The target is uS8, a protein of the small ribosomal subunit of Mycolicibacterium smegmatis. The site lies mostly on its loops, with contributions from helices and strands, and mixes charged and hydrophobic side chains.

The target's sequence: TMTDPIADFLTRLRNANSAYHDEVTLPHSKLKANIAEILKREGYISDYRTEDARVGKSLVVQLKYGPSRERSIAGLRRVSKPGLRVYAKSTNLPRVLGGLGVAIISTSSGLLTDRQAARQGVGGEVLAYVW

The starting binder, a nanobody: EVQLVESGGGLVQPGGSLRLSCAASGFTFSSYIVIHWVRRAPGKGEELVARVYPGGGLTYYADSVKGRFTISADISKNTAYLQMNSLRVEDTAVYYCARIEFDPNDWDPDSIKVHWGQGTLVTVSS

Structure prediction before any mutation:
């Protein structure tokens, strides 16, 4: 069993993005799909979908590039890890690049961006930064 | 010195249009520059409105403005624009442009420089 599925997901995204791949396919989970939804809504990927696989389901993420090979994702960082969790209070949520990037926060209300968490007055586990 | 100067704000009725400009100096638009429009309404936090990558072909819009606002960049004039159509009262805010410059070989967010303009006020009311 994989020790940190989120770190694996982010690593696969980073590698595919650097190689200018159109898509990346990996084992599905609800958590990964929720992360993909934030990435889509924040403009870092073009789309994602769930497909049946021989065993279980796959998550397919469609990466987003411009006509001059601009990458929508400039960077990805795993923050909270098994064995060294990182949390933030609603009053001290992280800001990525002064607010131009996003932090993905796991809260009692589900996965939220730092801005969404601030608006709802909730804190939680800081899963990743994206910029 | 890097400067971003916003203009084009003002008072407009609901349903109207405005075009904001973000004139850049001290740098030129390049493949490593991303321009953002961010707005701040009284009593509310910052909201990322739109971003445009070099060349203008890759853009992003927040759901709250998608279909109504268009972001663009004119490299020859070193200026980014935000065309705002079908304005609503809730679009009332101070609009800022900001730029990010990053090195594709350096993934450290602490090494990325962010510059902000001074803002331009947009008021949408009857």
């Amino acid at each position: 069993t994989m020790t940190d599925p989120i770190a694996d997901f982010l690593t696969r995204l980073r590698n595919a993005n650097s190689a200018y791949h159109d898509e990346v396919t990996l084992p599905h989970s609800k958590l990964k799909a929720n992360i993909a939804e934030i990435l889509k809504r924040e403009g870092y990927i073009s789309d994602y979908r769930t497909e049946d696989a021989r065993v279980g389901k796959s998550l397919v993420v469609q990466l987003k590039y411009g006509p001059s090979r601009e990458r929508s994702i400039a960077g990805l960082r795993r923050v909270s890890k098994p064995g060294l969790r990182v949390y933030a209070k609603s009053t001290n949520l992280p800001r990525v690049l002064g607010g131009l990037g996003v932090a993905i926060i796991s809260t009692s209300s589900g996965l939220l961006t730092d801005r969404q968490a601030a608006r709802q007055g909730v804190g939680g586990e800081v899963l990743a930064y994206v910029w | 010195e890097v400067q971003l100067v916003e203009s084009g704000g003002g008072l407009v009725q609901p349903g109207g249009s405005l075009r904001l400009s973000c004139a850049a100096s001290g740098f030129t638009f390049s493949s490593y520059i991303v321009i953002h429009w961010v707005r701040r309404a009284p009593g509310k936090g910052e909201e990322l409105v739109a971003r445009v990558y070099p060349g203008g072909g890759l853009t992003y819009y927040a759901d709250s403005v998608k279909g109504r606002f268009t972001i663009s960049a004119d490299i020859s004039k070193n200026t980014a624009y935000l065309q705002m159509n079908s304005l609503r009262v809730e679009d009332t805010a101070v609009y800022y442009c900001a730029r990010i410059e990053f090195d594709p070989n350096d993934w450290d967010p602490d090494s990325i420089k962010v510059h902000w303009g001074q803002g331009t006020l947009v008021t949408v009311s009857s």

Numbering runs sequentially along each chain rather than by an antibody scheme, and all edits are to the binder. Every structure and outcome here is computed, not measured.

What happens if we change glycine 57 to valine, leucine 58 to tryptophan and isoleucine 112 to tryptophan? By the model, binding becomes far less likely. In CDR2, Leu58 had rested against the target's Lys64, Tyr65, Gly66, Glu70 and Ser72, while Ile112 in CDR3 met its Leu97 and Trp131. The tryptophans may be too bulky, but the binder can no longer be placed reliably.

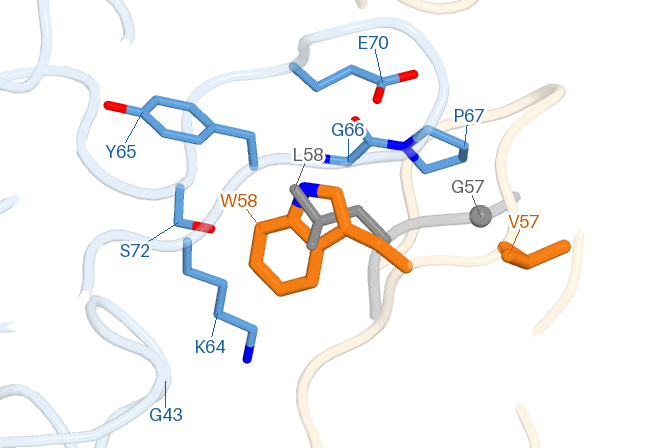
Leucine 58 to tryptophan and glycine 57 to valine, with old side chains gray, new ones orange, and target residues, including Lys64 and Pro67, blue. Dashes in these pictures mark polar contacts in a single prediction; the discussion ignores those that don't recur across predictions.

How about tyrosine 53 to leucine, proline 54 to tyrosine and alanine 98 to phenylalanine? This design is predicted to be far less likely to bind than the start. No dependable pose emerges. Leucine cannot make Tyr53's hydrogen bond to the target's Ser72 backbone, and phenylalanine might crowd the target's Leu100, where Ala98 sat.

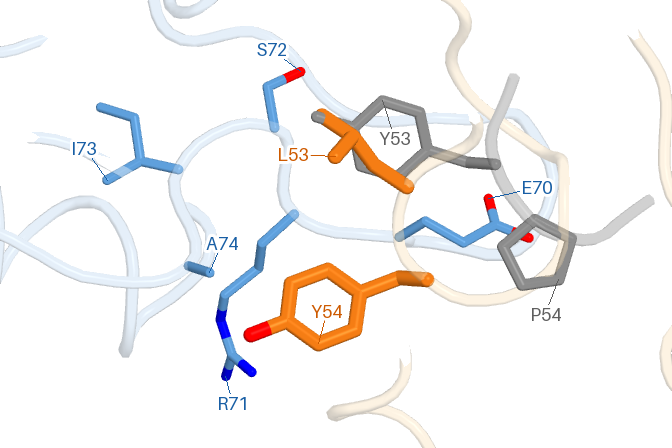
Tyrosine 53 to leucine and proline 54 to tyrosine, near target Glu70 and Ser72.

What does isoleucine 112 to valine do alone? The modelled chance of binding is about the same. The shorter side chain keeps the target's Leu97 but leaves its Trp131, which the binder's Trp107 picks up, perhaps in compensation. We keep the starting design.

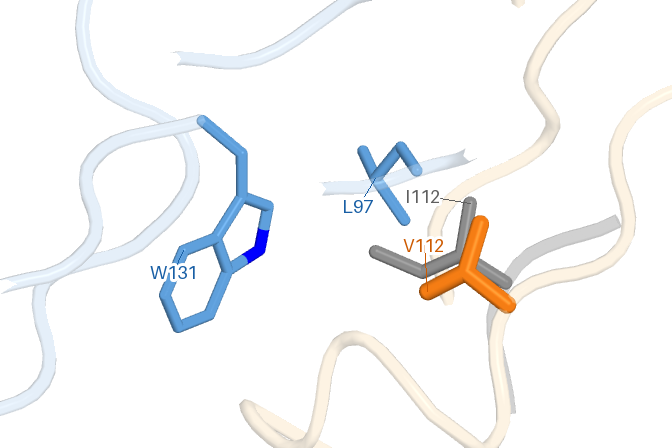
Isoleucine 112 to valine, beside target Leu97 and Trp131.

What if we combine arginine 51 to threonine, tyrosine 53 to histidine and phenylalanine 102 to leucine? By the model, binding is probably less likely. In CDR2, Arg51 had hydrogen-bonded to the target's Tyr44 and Glu42 backbone, and threonine seems too short to reach. His53 loses the bond to target Ser72, while Leu102 preserves contact with target Ala74.

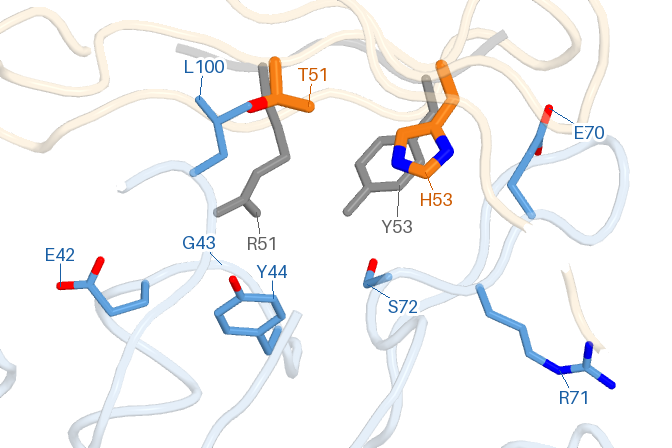
Tyrosine 53 to histidine and arginine 51 to threonine, with target Glu42, Tyr44 and Glu70.

Where do tyrosine 53 to threonine, proline 109 to isoleucine and lysine 113 to glutamate take us? The model rates this more likely to bind, and it becomes the best design so far. In CDR3, Ile109 keeps proline's contacts with the target's Arg77 and Trp131 and adds its Leu97. Thr53 retains only target Glu70, and position 113 has no stable partner before or after. Fuller hydrophobic packing is a plausible cause, though no edit is isolated.

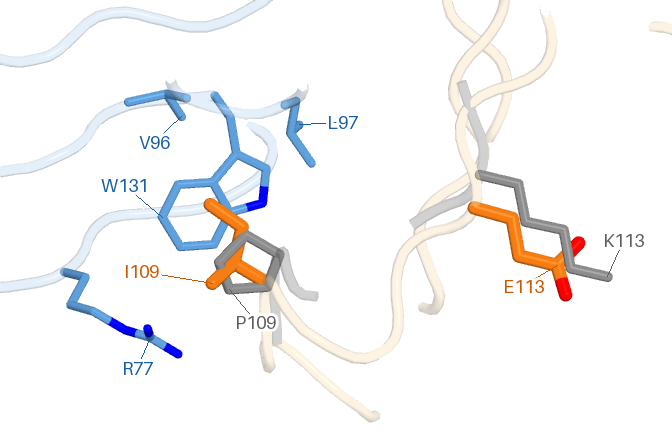
Proline 109 to isoleucine and lysine 113 to glutamate, with target Arg77, Leu97 and Trp131.

From there, what comes of arginine 51 to phenylalanine, threonine 53 to histidine and phenylalanine 102 to isoleucine? Binding is less likely, by the model. Phenylalanine cannot donate Arg51's hydrogen bond to the target's Glu42 backbone, and it leaves target Tyr44. The other edited positions keep their partners, but the binder's Trp107 also loses the target's Arg14, Ala74 and Gly75.

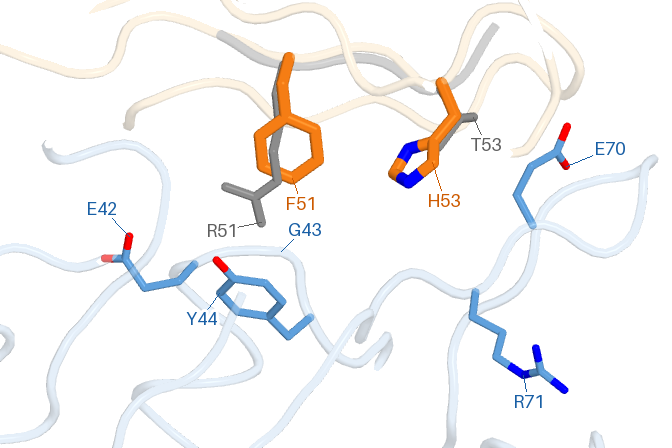
Arginine 51 to phenylalanine and threonine 53 to histidine, near target Glu42, Tyr44 and Glu70.

And phenylalanine 102 to leucine, proline 104 to aspartate and isoleucine 109 to methionine? The model finds this about as likely to bind, and the edits are dropped. Leu102 still meets target Ala74, and Asp104 finds no lasting partner. Met109 trades the target's Leu97 for its Val96 and Tyr129, possibly an even exchange.

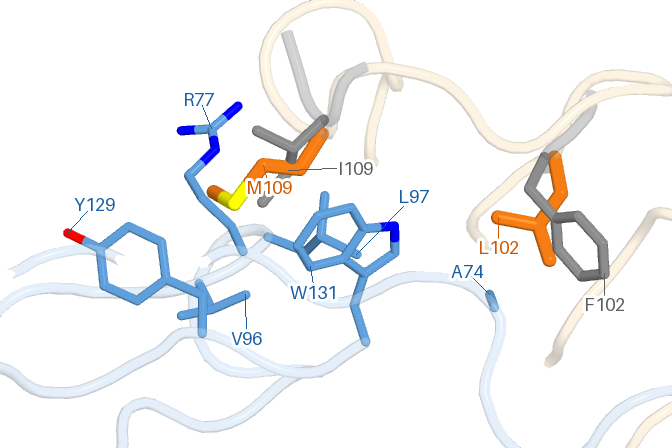
Isoleucine 109 to methionine and phenylalanine 102 to leucine, with target Ala74, Val96 and Tyr129.

What would you expect from glycine 55 to aspartate, isoleucine 109 to proline and isoleucine 112 to valine? The design comes out less likely to bind in the model. Asp55 hydrogen-bonds to the target's Ser68 but brings a negative charge near its Glu70. Pro109 gives up target Leu97, while Val112 keeps its partners. Repulsion, lost packing or both could be responsible.

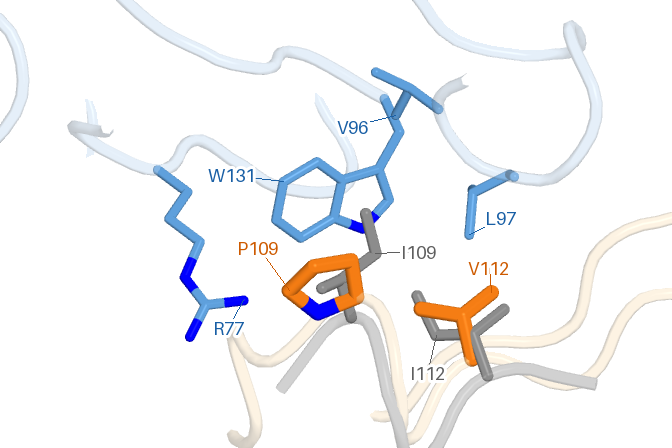
Isoleucine 109 to proline and isoleucine 112 to valine, beside target Leu97 and Trp131.

How does arginine 51 to tyrosine fare alone? The model makes it far less likely to bind. Arginine had lain against the target's Tyr44 and bonded to its Glu42 backbone, and now no convincing complex forms. Its flexible, positively charged side chain may suit this spot in a way a rigid ring cannot.

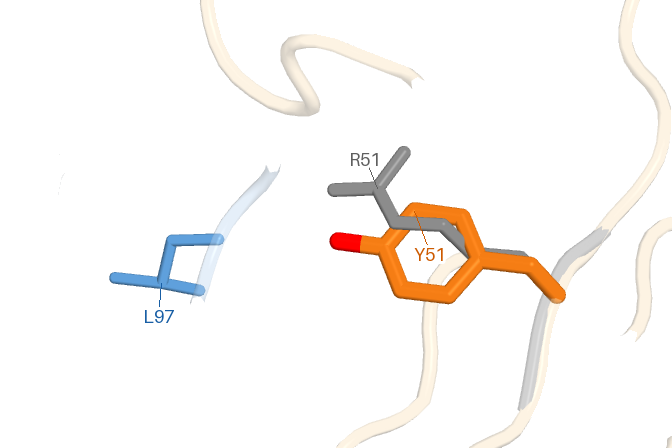
Arginine 51 to tyrosine, with the old binder laid onto the new pose and target Leu97 drawn.

What about glycine 55 to serine? Binding becomes more likely, by the model, and this is now the best design so far. Glycine only grazed the target's Glu70, whereas serine hydrogen-bonds to it. A small, neutral donor seems to suit that carboxylate, without the like charge that aspartate brought.

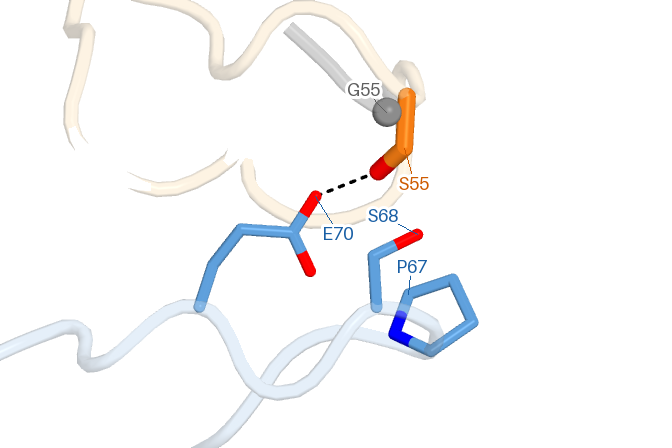
Glycine 55 to serine, near target Pro67, Ser68 and Glu70.

What follows from proline 54 to arginine, asparagine 105 to aspartate and isoleucine 112 to valine? The design is slightly more likely to bind, by the model, and all three edits carry forward. Positions 54 and 105 have no stable target partner, and Val112 keeps target Leu97 and Trp131. Elsewhere, binder Glu46 regains a backbone hydrogen bond to target Arg115, while binder Asp110 loses a salt bridge to target Arg77. These contacts do not clearly explain the gain.

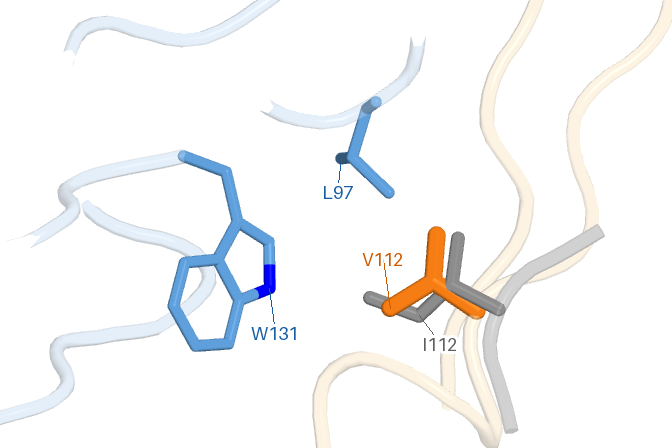
Isoleucine 112 to valine, with target Leu97 and Trp131.

Suppose we change tyrosine 32 to alanine, isoleucine 33 to serine and isoleucine 100 to methionine? The model judges binding less likely. Tyr32 only brushed the target's Tyr20, Ile33 had no lasting contact, and Met100 keeps target Leu97 while adding Trp131. The contacts offer little explanation, though the two CDR1 residues may support the binder's own loops.

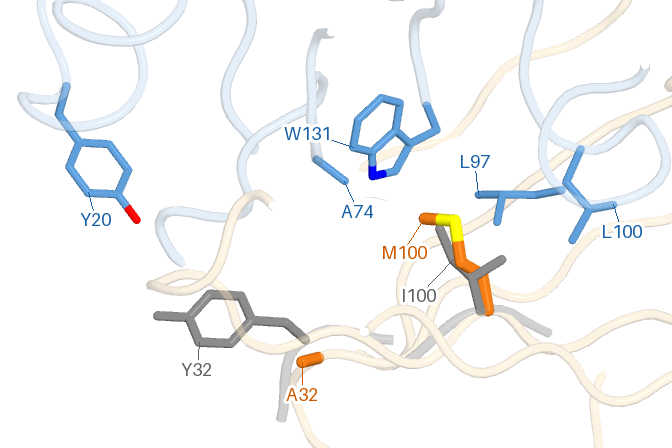
Isoleucine 100 to methionine and tyrosine 32 to alanine, with target Tyr20, Leu97 and Trp131.

What is the effect of phenylalanine 29 to proline? The predicted likelihood of binding hardly moves, and the edit is not kept. Neither residue at this CDR1 position engages the target consistently.

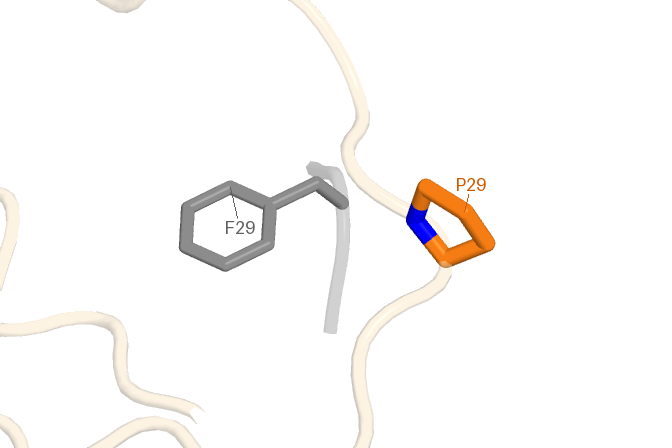
Phenylalanine 29 to proline, with the old binder laid onto the new pose and no target residue close enough to draw.

And leucine 58 to glycine? By the model, this design is far less likely to bind. Leucine had nestled against the target's Lys64 to Gly66 and Glu70 to Ser72, a surface that glycine merely skims. New polar contacts, including a salt bridge from binder Arg54 to target Glu70, apparently cannot replace that packing.

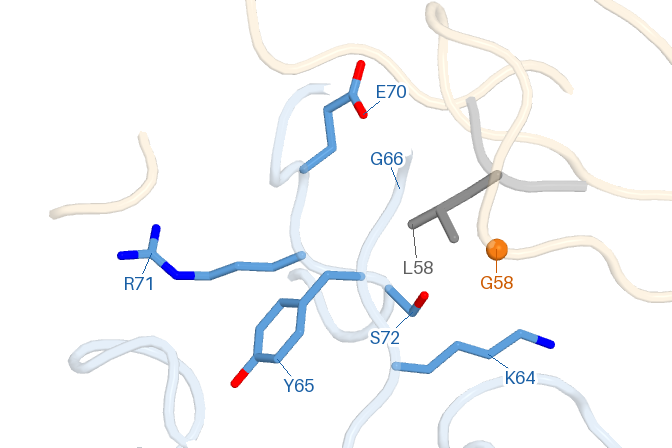
Leucine 58 to glycine, with target Lys64, Tyr65, Glu70 and Ser72.

How do arginine 51 to methionine, serine 55 to tyrosine and isoleucine 109 to tryptophan work out? Together they make binding far less likely in the model. The edits remove the side chains that bonded to target Glu42 and Glu70 and add bulk where Ile109 met target Leu97 and Trp131. Any of them could contribute, and there is no trustworthy pose to inspect.

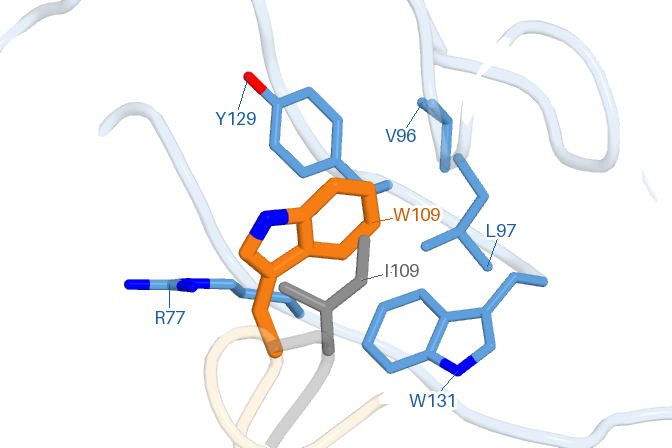
Isoleucine 109 to tryptophan, near target Arg77, Leu97 and Trp131.

What of threonine 28 to aspartate, serine 31 to arginine and isoleucine 100 to methionine? Binding is about equally likely, by the model, so the best design so far stands. Both CDR1 positions remain without stable partners, and Met100 meets target Leu97 as isoleucine did. This hints that the earlier loss with Met100 arose at position 32 or 33.

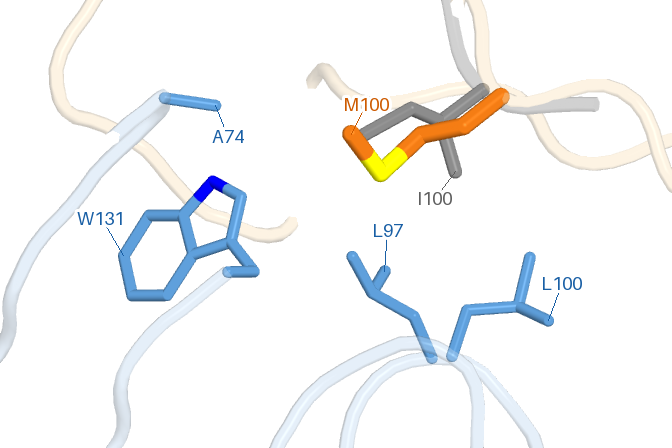
Isoleucine 100 to methionine, with target Ala74, Leu97, Leu100 and Trp131.

What happens with tyrosine 32 to methionine, threonine 53 to tyrosine and leucine 58 to tyrosine? The model finds binding about as likely as before, and the edits are set aside. Tyr58 loses nearly all of leucine's packing, but Tyr53 covers the target's Tyr65, Gly66, Pro67 and Glu70 and hydrogen-bonds to its Ser72. Met32 also reaches target Glu70. One CDR2 position seems to stand in for another.

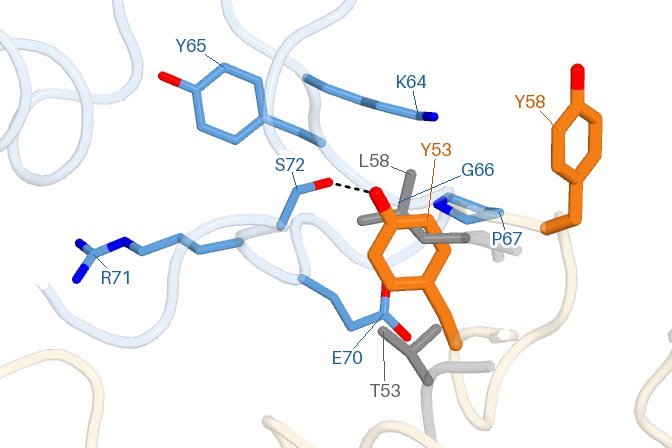
Threonine 53 to tyrosine and leucine 58 to tyrosine, with target Tyr65, Pro67, Glu70 and Ser72.

The best design overall carries Thr53, Arg54, Ser55, Asp105, Ile109, Val112 and Glu113. By the model, it is far more likely to bind than the start, and its interface is confidently predicted.

Its sequence: EVQLVESGGGLVQPGGSLRLSCAASGFTFSSYIVIHWVRRAPGKGEELVARVTRSGGLTYYADSVKGRFTISADISKNTAYLQMNSLRVEDTAVYYCARIEFDPDDWDIDSVEVHWGQGTLVTVSS

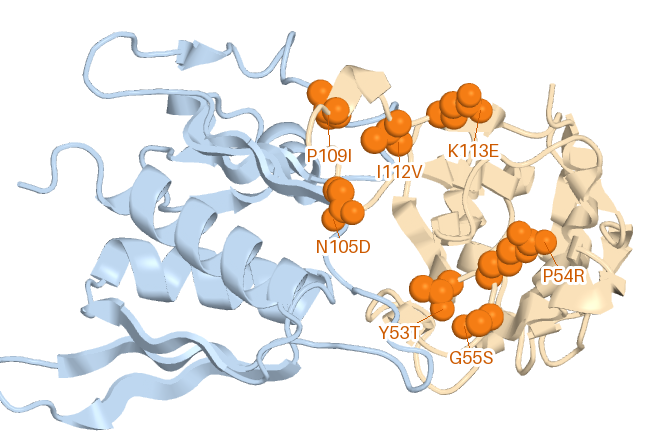
The whole final complex, with the target pale blue, the binder pale orange and side chains that differ from the start as orange spheres.

So what does this target want from a binder? In CDR2, the predictions favor arginine at 51 against the target's Glu42 and Tyr44, a small neutral donor at 55 for its Glu70, and leucine at 58 on the loop around its Tyr65. In CDR3, they favor medium-sized hydrophobic side chains at 100, 109 and 112 over the patch formed by target Leu97 and Trp131. Salt bridges from binder Glu46 and Asp108 to target Arg95 and Arg77 are present too, though untested by edits.

The predictions argue against replacing Arg51 or leaving the loop beneath Leu58 uncovered. More tentatively, since those edits came in groups, they disfavor a negative charge beside target Glu70 and large aromatic rings at binder positions 98, 109 and 112.